The surface covered by this antibody Fv ran from the target's strands across a helix and its adjoining glycine-rich turn to a loop rich in proline and acidic residues. The target was a ubiquitin-like domain-containing protein from Brassicaceae.

Target sequence: MEISITKVNGKSINLEVDDSSDTIHLKIHGPTRKLVLRLGPEPDMDLDSEPVMRISVSTLGGKTLNLEVKETDTTKIVKNKIRGLGGPSVNQQVLIFEGITLLSGRTLASYGIKTGSELLMMSQQCGC

Starting heavy and light chains: VH: QVQLQQWGAGLLKPSETLSLTCAVYGGSISRSYWSWIRQPPGKGLEWIGEILSSEIISYNPSLKSRVTMSVDTSKNQFSLKVSSVTAADTAVYFCARRGDSEPAPDVWGKGTTVTVSS VL: QSVLTQPPSASGTPGQRVSISCSGSSSNFGDINVWWYQQLPGTAPKLLIFDNNKRPSGVPDRFSGSKSGTSASLAISGLRSEDEADYYCAARDWDRAELVFGTGTKVTVL

Backbone model:
């Protein structure tokens, strides 16, 4: 994914952002009026005291991952947690629950995923 | 911005238990993996393990029998214990934060020098 | 046991380009992301490169990373005396979910 940032002086910078990021975290430095794009590892989002659910994710190779998630987490957040354990990139992951392929923008609650739920993860290379 | 401050006893005798604590400032301890990494004098970095919660902990297999990690959410702190230390455990010990979406740490403590006497 | 092998040392004169390799010994490192750390003498490691080739803010563009298969490389162009440090690659072992550091490379500026 390529983005373009135009500086206050009218010059442009093109950046390549990997396809594992649907969100770019921006930090604004100091009292300046210009937007400065900062790229770095995505920080942990500790948003609230909502109850934690424990789910498992099985792979076709027989590996089982145990994750802590919230019902309001999106499928993309789960895919990012799997990547944090050394798994495939988000775009290569396909998560399945009770025969249904999970869409990255939907919440776990929308699929009825609860503590003790078991997901299946398959890895595929994007043929786009 | 998350910052880490670490402390613990720096001089131990063989067979004692190493105990280190790391406090988290500028963020909550919840929903991040908290790591311990050590570095013997003149040698490379060795991952000791990481903890997300009392139920989700990973240890380096070569150290697993002697290592315990814990999180104290009320104090915003996490801890490392290494039992039955020997001279081989002499090292600088670092605490670090790993986001739950990233494979490796992005924030490090300054290190605690631990020496095990002969 | 998974190992990330680096040359023990590298050197150059100011202005030169120095490259440091990082080689995986196992297919379970696959195409996962390699991270690089700079450790100045007496300090904690500092993140230098993430996701194989990306620089955090504040890291000069003379530092660059690349990856091909289970082998990665860090390059330092326009070498400066302040680049004298130890450099470590790191990656997650997928099968064991363990973080593995490279063996380390001491860069000396002559």
């Amino acid at each position: 994914m390529e983005i373009s940032i135009t500086k206050v002086n009218g010059k442009s910078i093109n950046l390549e952002v990997d396809d594992s990021s649907d969100t770019i975290h921006l930090k604004i430095h100091g009292p300046t009026r210009k937007l400065v794009l900062r790229l770095g590892p995505e920080p942990d989002m500790d948003l609230d005291s909502e109850p934690v659910m424990r789910i498992s994710v099985s792979t076709l190779g027989g590996k089982t991952l145990n994750l802590e998630v919230k019902e309001t987490d999106t499928t993309k957040i789960v895919k990012n947690k799997i990547r944090g354990l050394g798994g495939p990139s988000v775009n290569q992951q396909v998560l399945i629950f009770e025969g249904i392929t999970l869409l990255s923008g939907r919440t776990l609650a929308s699929y009825g995923i609860k503590t003790g739920s078991e997901l299946l993860m398959m890895s595929q290379q994007c043929g786009c | 911005q998350v910052q880490l401050q670490q402390w613990g006893a720096g001089l131990l005798k063989p067979s004692e238990t190493l105990s280190l604590t790391c406090a988290v400032y500028g963020g909550s301890i919840s929903r991040s993996y908290w790591s311990w990494i050590r570095q013997p004098p003149g040698k490379g970095l060795e991952w000791i393990g990481e903890i997300l919660s009392s139920e989700i902990i990973s240890y380096n297999p070569s150290l697993k029998s002697r290592v315990t990690m814990s999180v104290d959410t009320s104090k915003n702190q996490f801890s490392l214990k290494v039992s039955s230390v020997t001279a081989a455990d002499t090292a600088v010990y670092f605490c670090a934060r790993r986001g739950d979406s990233e494979p490796a740490p992005d924030v490090w403590g300054k290190g605690t020098t631990v020496t095990v006497s002969s | 046991q998974s190992v990330l092998t680096q040359p023990p040392s590298a050197s150059g004169t100011p202005g030169q380009r120095v490259s440091i390799s990082c080689s995986g010994s196992s297919s379970n490192f696959g195409d996962i992301n390699v991270w690089w750390y700079q450790q100045l003498p007496g300090t904690a490691p500092k993140l230098l490169i993430f996701d194989n080739n990306k620089r955090p803010s504040g890291v000069p563009d003379r530092f660059s990373g690349s990856k091909s298969g289970t082998s990665a490389s860090l390059a330092i162009s326009g070498l400066r005396s302040e680049d004298e440090a130890d450099y470590y690659c790191a990656a997650r072992d997928w099968d064991r979910a363990e973080l593995v550091f490279g063996t380390g490379t001491k860069v000396t500026v002559l």

Nothing here was measured: the structures were computed, and each change in binding reflects how a model rated the predicted interface. Numbering is sequential along each chain. Antibody residues are marked heavy or light, and unmarked residues belong to the target. Each variant was compared with the reference, the best design up to that point.

The first variant combined heavy S53Y and heavy D106S, and was predicted to leave binding about the same. Heavy S53 had hydrogen-bonded to target E68, which the tyrosine only grazed. Heavy position 106 rested against target P41 as either aspartate or serine, so that contact apparently needed no charge. The starting design remained the reference.

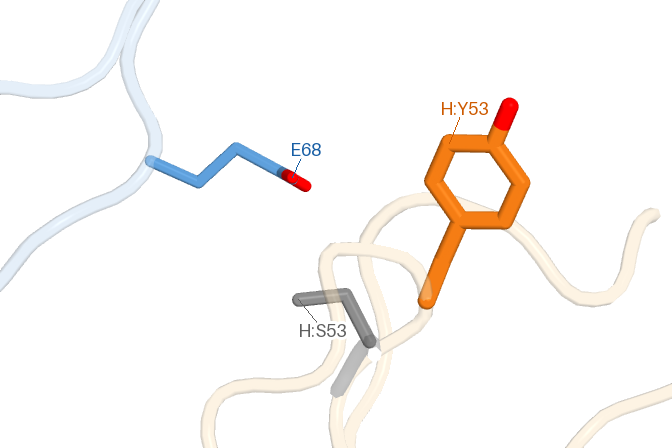
Heavy S53Y beside target E68, with the old binder laid onto the new pose, the old side chain gray, the new one orange and the target blue. Here and below, any dashes link polar atoms that lie close in one sampled model; the text goes by what most predictions agree on, which may be fewer bonds.

Light D31N with light A97L was predicted to boost binding. Neither original residue had a steady contact. The asparagine merely brushed target R83 and G87, but the leucine, in CDR-L3, settled against K63 and L65. A longer nonpolar side chain plausibly covered this strand better, although neither replacement was tested alone. Both entered the reference.

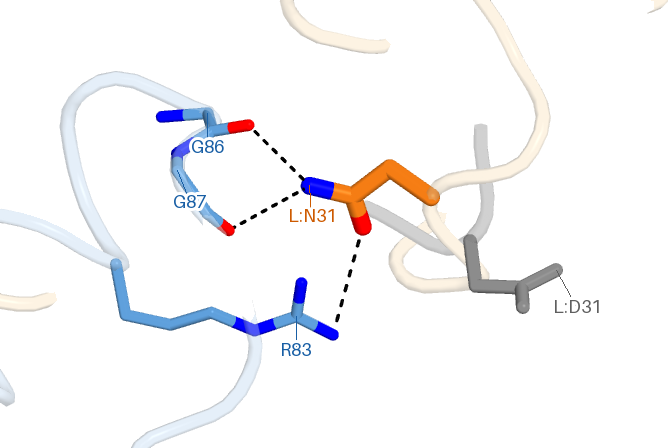
Light D31N near target R83, G86 and G87.

Heavy S53R, heavy G99L and light F50Y together made little difference to predicted binding. The arginine replaced a hydrogen bond to target E68 with a salt bridge and reached V52, while the leucine found no lasting partner. The tyrosine lost the phenylalanine's contacts with target G40 and P41, and the pose shifted. Gains and losses may have cancelled, and nothing was kept.

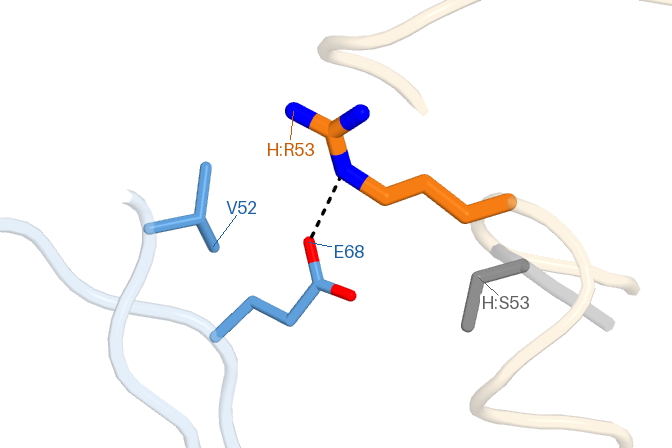
Heavy S53R with target V52 and E68, the old binder laid onto the new pose.

With heavy S53N and light N31Y, predicted binding again held level. The asparagine preserved the hydrogen bond to target E68. The tyrosine turned glancing contacts into packing against G87 and P88 and a backbone hydrogen bond to R83. These extra contacts brought no evident benefit, and the reference stood.

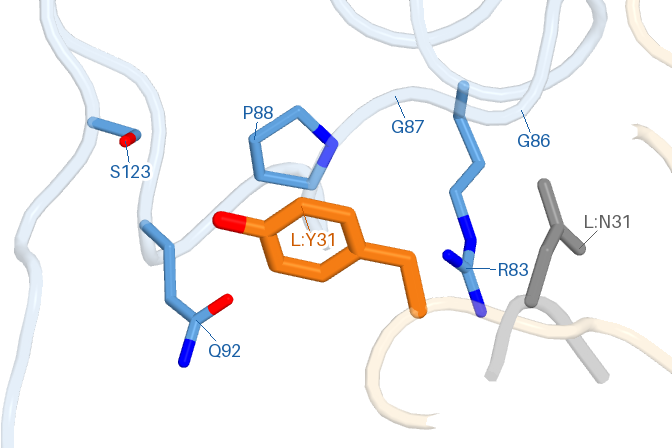
Light N31Y among target R83, G86, G87 and P88.

Three tryptophans, heavy Y33W, heavy G99W and light N31W, were predicted to boost binding and were carried forward. Light W31 lay against target Q125, where the asparagine had skimmed R83 and G87. Heavy W33 lost the tyrosine's faint contacts with N66 and L85, and heavy W99, like the glycine, had no steady partner. The salt bridge from heavy E55 to target R54 also disappeared. These contacts did not explain the gain.

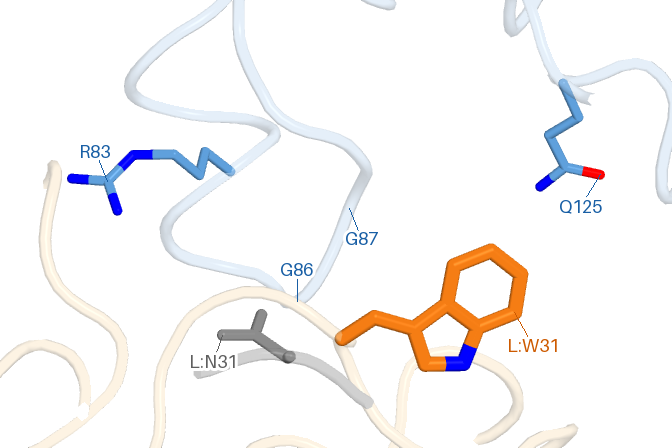
Light N31W with target R83, G86, G87 and Q125.

On its own, heavy D100T was predicted to diminish binding. This CDR-H3 aspartate had packed against K81 on the target helix and formed a salt bridge with it. Threonine hydrogen-bonded to target D44 instead. The new bonds apparently could not make up for the lost charge pair, and the aspartate stayed.

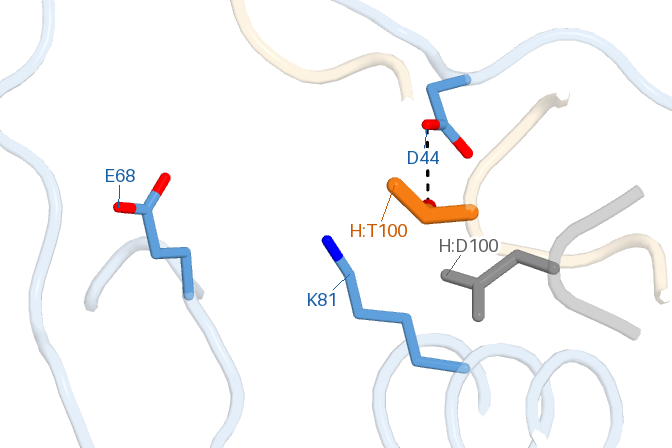
Heavy D100T with target D44, E68 and K81.

Light W31E with light W94E was predicted to diminish binding sharply. Light W31 had touched target Q125, while light W94 had covered a broad patch including L65, I82, L85, G86, G87 and M121. The variant could not be placed reliably, so its contacts were unknown, and it was dropped. Burying a charge on that largely nonpolar patch would probably be costly.

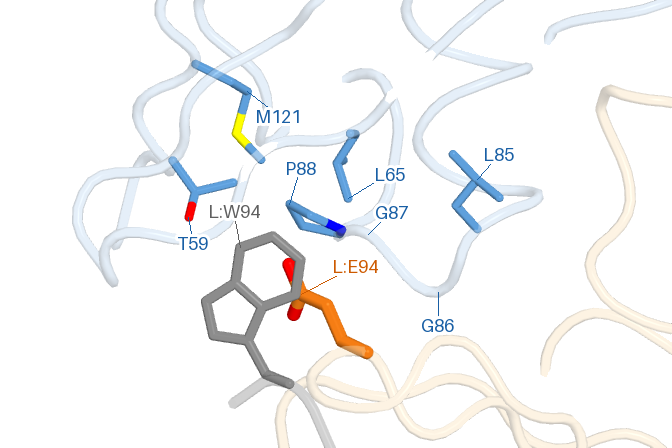
Light W94E with target T59, L65, L85, G86, G87, P88 and M121.

Pairing heavy I56R with light I32Q diminished predicted binding, and neither was retained. The CDR-H2 isoleucine had lain along target N66, L67 and E68. Arginine gained a hydrogen bond to the N66 backbone but left L67 and brought its positive charge near R54, a possible source of repulsion. Light position 32 went from no stable contact to just grazing G86.

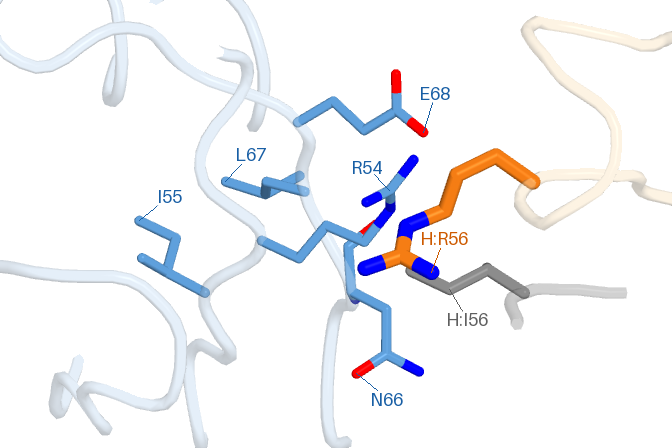
Heavy I56R beside target R54, I55, N66, L67 and E68.

Heavy W33Y, which restored the original tyrosine, was predicted to boost binding and gave the new reference. The tyrosine only brushed target L85, where tryptophan had made no steady contact, but nearby heavy S30 and heavy R31 gained contacts with target D46. The smaller ring may have let CDR-H1 sit better. The earlier three-tryptophan gain therefore probably came from one or both of the other replacements.

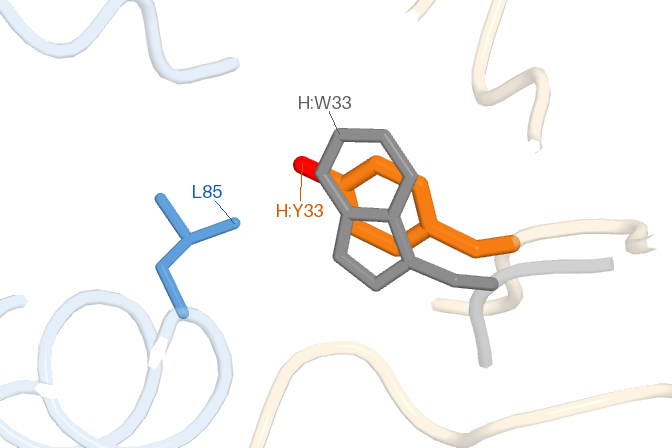
Heavy W33Y near target L85.

Heavy R31H plus heavy S53Y greatly diminished predicted binding and was set aside. The arginine had formed salt bridges with target D46 and D73 and hydrogen bonds to the backbone of D44 and M45. Histidine, shorter and mostly neutral, only skimmed V52, E68 and K70. Because the tyrosine kept a hydrogen bond to E68, losing the arginine seemed the likelier cause.

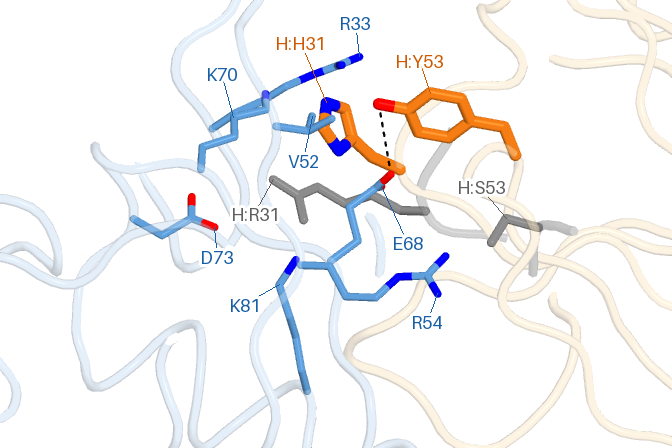
Heavy R31H and heavy S53Y with target V52, E68, K70, D73 and K81.

A variant carrying heavy R31K, light N28S and light N33L was predicted to diminish binding. Lysine kept the salt bridge to target D46 but lost D73 and the backbone bonds, suggesting that charge alone could not replace arginine's branched array of hydrogen-bond donors. Light position 28 stayed out of contact, and light L33 sat more fully against R83 than the asparagine had. The reference was unchanged.

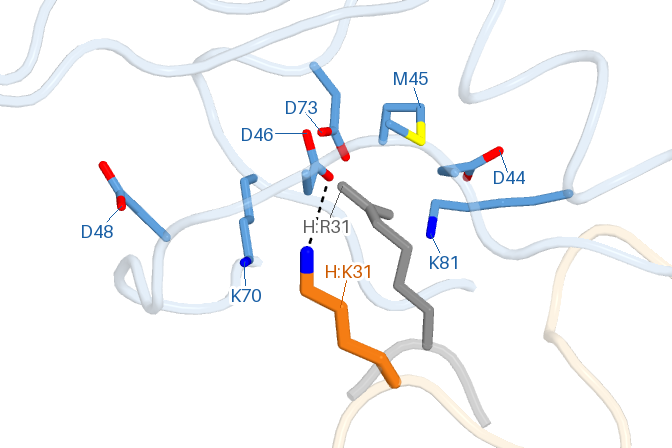
Heavy R31K with target D44, M45, D46, K70 and D73.

Light I32M, light D51L and light D95R were together predicted to diminish binding severely, and were discarded. In the reference, light D51 formed a salt bridge with target R83, while light I32 and light D95 lightly touched G86 and K63, respectively. No dependable pose emerged for the variant. Removing an acid beside R83 and adding a positive charge near K63 could both have hurt.

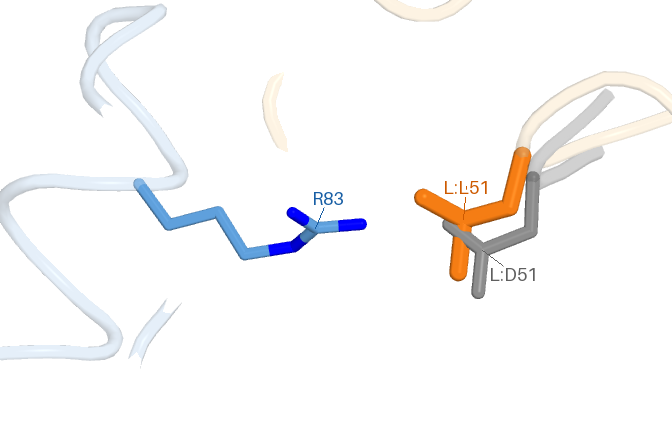
Light D51L beside target R83, the variant laid onto the earlier design's pose.

Heavy S53G with heavy D100T diminished predicted binding by a wide margin. Glycine gave up the hydrogen bond to target E68, and threonine again traded the K81 salt bridge for a hydrogen bond to D44. Heavy R31 also lost its pairing with D73. The drop exceeded that for heavy D100T alone, but the reference had changed in between, so the glycine's share was uncertain. Neither replacement was kept.

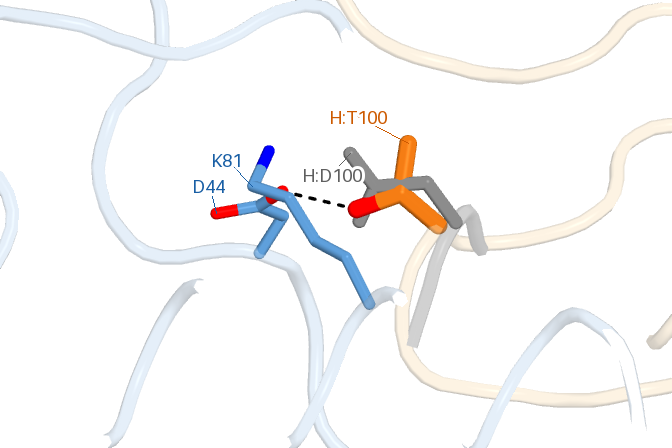
Heavy D100T with target D44 and K81.

The combination of heavy E55R, heavy S101E and light W31D was predicted to diminish binding strongly and went no further. Heavy position 55 still lay against target R54, but now with a like charge. Light D31 lost the packing that tryptophan had by then established on G87 and P88, and scarcely reached Q92. Heavy E101 added a hydrogen bond to the serine's contact with N80, but any benefit was apparently outweighed.

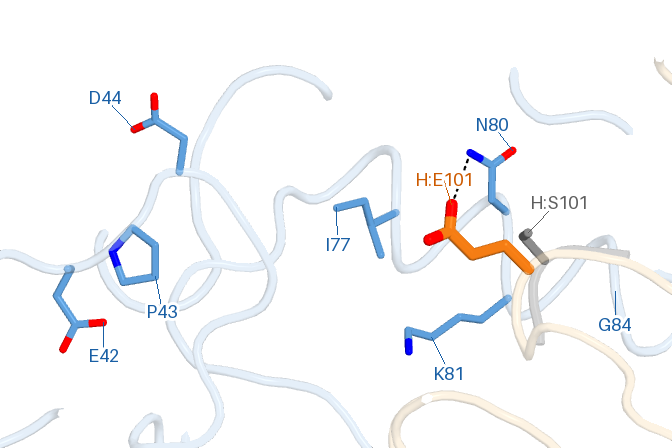
Heavy S101E among target E42, D44, I77, N80 and K81.

Light W31Y and light N33M were predicted to diminish binding, leaving the reference in place. Tyrosine covered target P88 but no longer G87, while methionine, like asparagine, hardly touched R83. The larger tryptophan ring may have suited this turn better, though the pairing left that unproven.

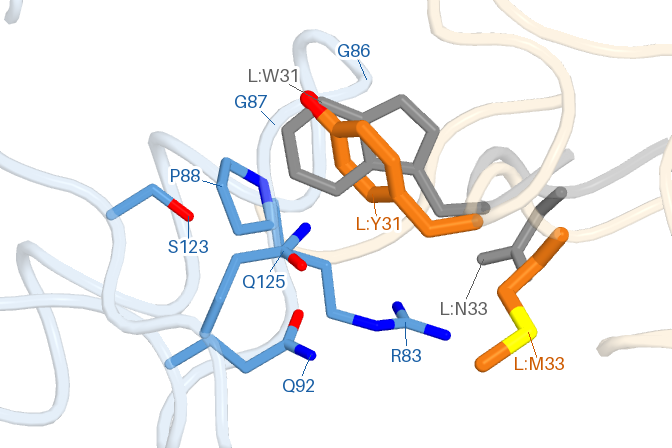
Light W31Y and light N33M near target R83, G86, G87 and P88.

Heavy R31D with heavy D100S was predicted to diminish binding steeply and was not adopted. The new aspartate put a negative charge beside target D46, where arginine had formed a salt bridge. Serine still touched K81 but could not pair with its charge. Both replacements removed complementary charges, which probably accounted for the loss.

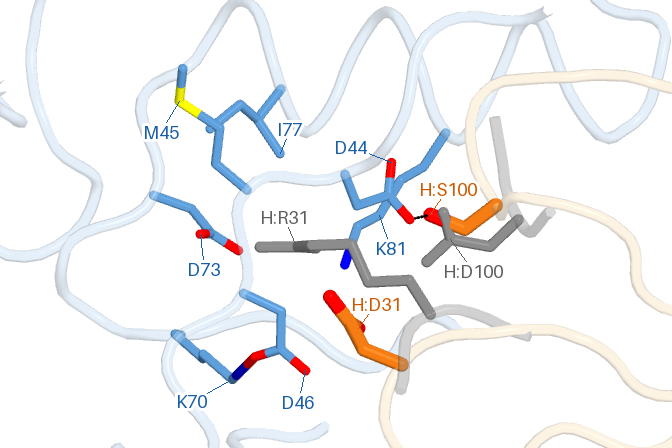
Heavy R31D and heavy D100S with target D44, M45, D46, D73 and K81.

The best design overall was the reference established by heavy W33Y. It differed from the start by heavy G99W, light D31W and light A97L, and was predicted to bind far better. In its confidently modelled interface, heavy W99 lay against target P41, E42 and P43 and hydrogen-bonded to the P41 backbone, contacts absent when that tryptophan first appeared.

Final heavy and light chains: VH: QVQLQQWGAGLLKPSETLSLTCAVYGGSISRSYWSWIRQPPGKGLEWIGEILSSEIISYNPSLKSRVTMSVDTSKNQFSLKVSSVTAADTAVYFCARRWDSEPAPDVWGKGTTVTVSS VL: QSVLTQPPSASGTPGQRVSISCSGSSSNFGWINVWWYQQLPGTAPKLLIFDNNKRPSGVPDRFSGSKSGTSASLAISGLRSEDEADYYCAARDWDRLELVFGTGTKVTVL

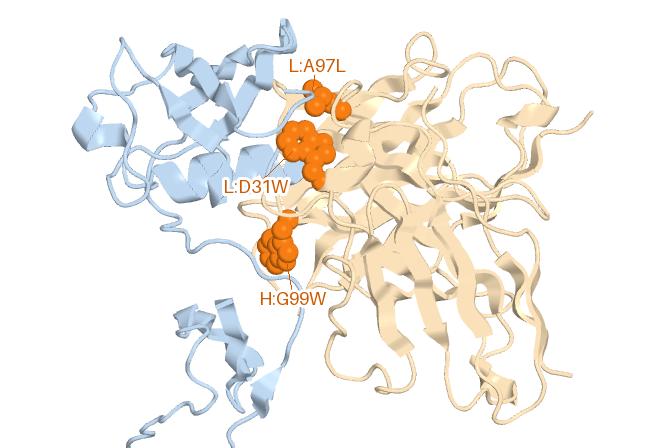
The whole final complex, with the target pale blue, the binder pale orange and the side chains that differ from the start as orange spheres.

Against this target, the predictions favored large nonpolar side chains on the light chain: light W94 over the patch around L65, L85 and M121, light L97 beside K63 and L65, and light W31 on G87 and P88. Heavy W99 and light F50 supplied rings around target P41. They also favored matched charges, with heavy R31 reaching D46 and D73, heavy D100 paired with K81, and light D51 with R83. Only the preferences for aspartate over threonine at heavy 100 and tyrosine over tryptophan at heavy 33 rested on single replacements; the rest were inferred from combinations and contacts.

Heavy position 53 appeared to tolerate several side chains able to hydrogen-bond, without a clear gain. The predictions disfavored variants that put acids in place of light W31 or light W94, brought arginine toward target R54 from heavy 55 or 56, or broke the salt bridges made by heavy R31, heavy D100 and light D51.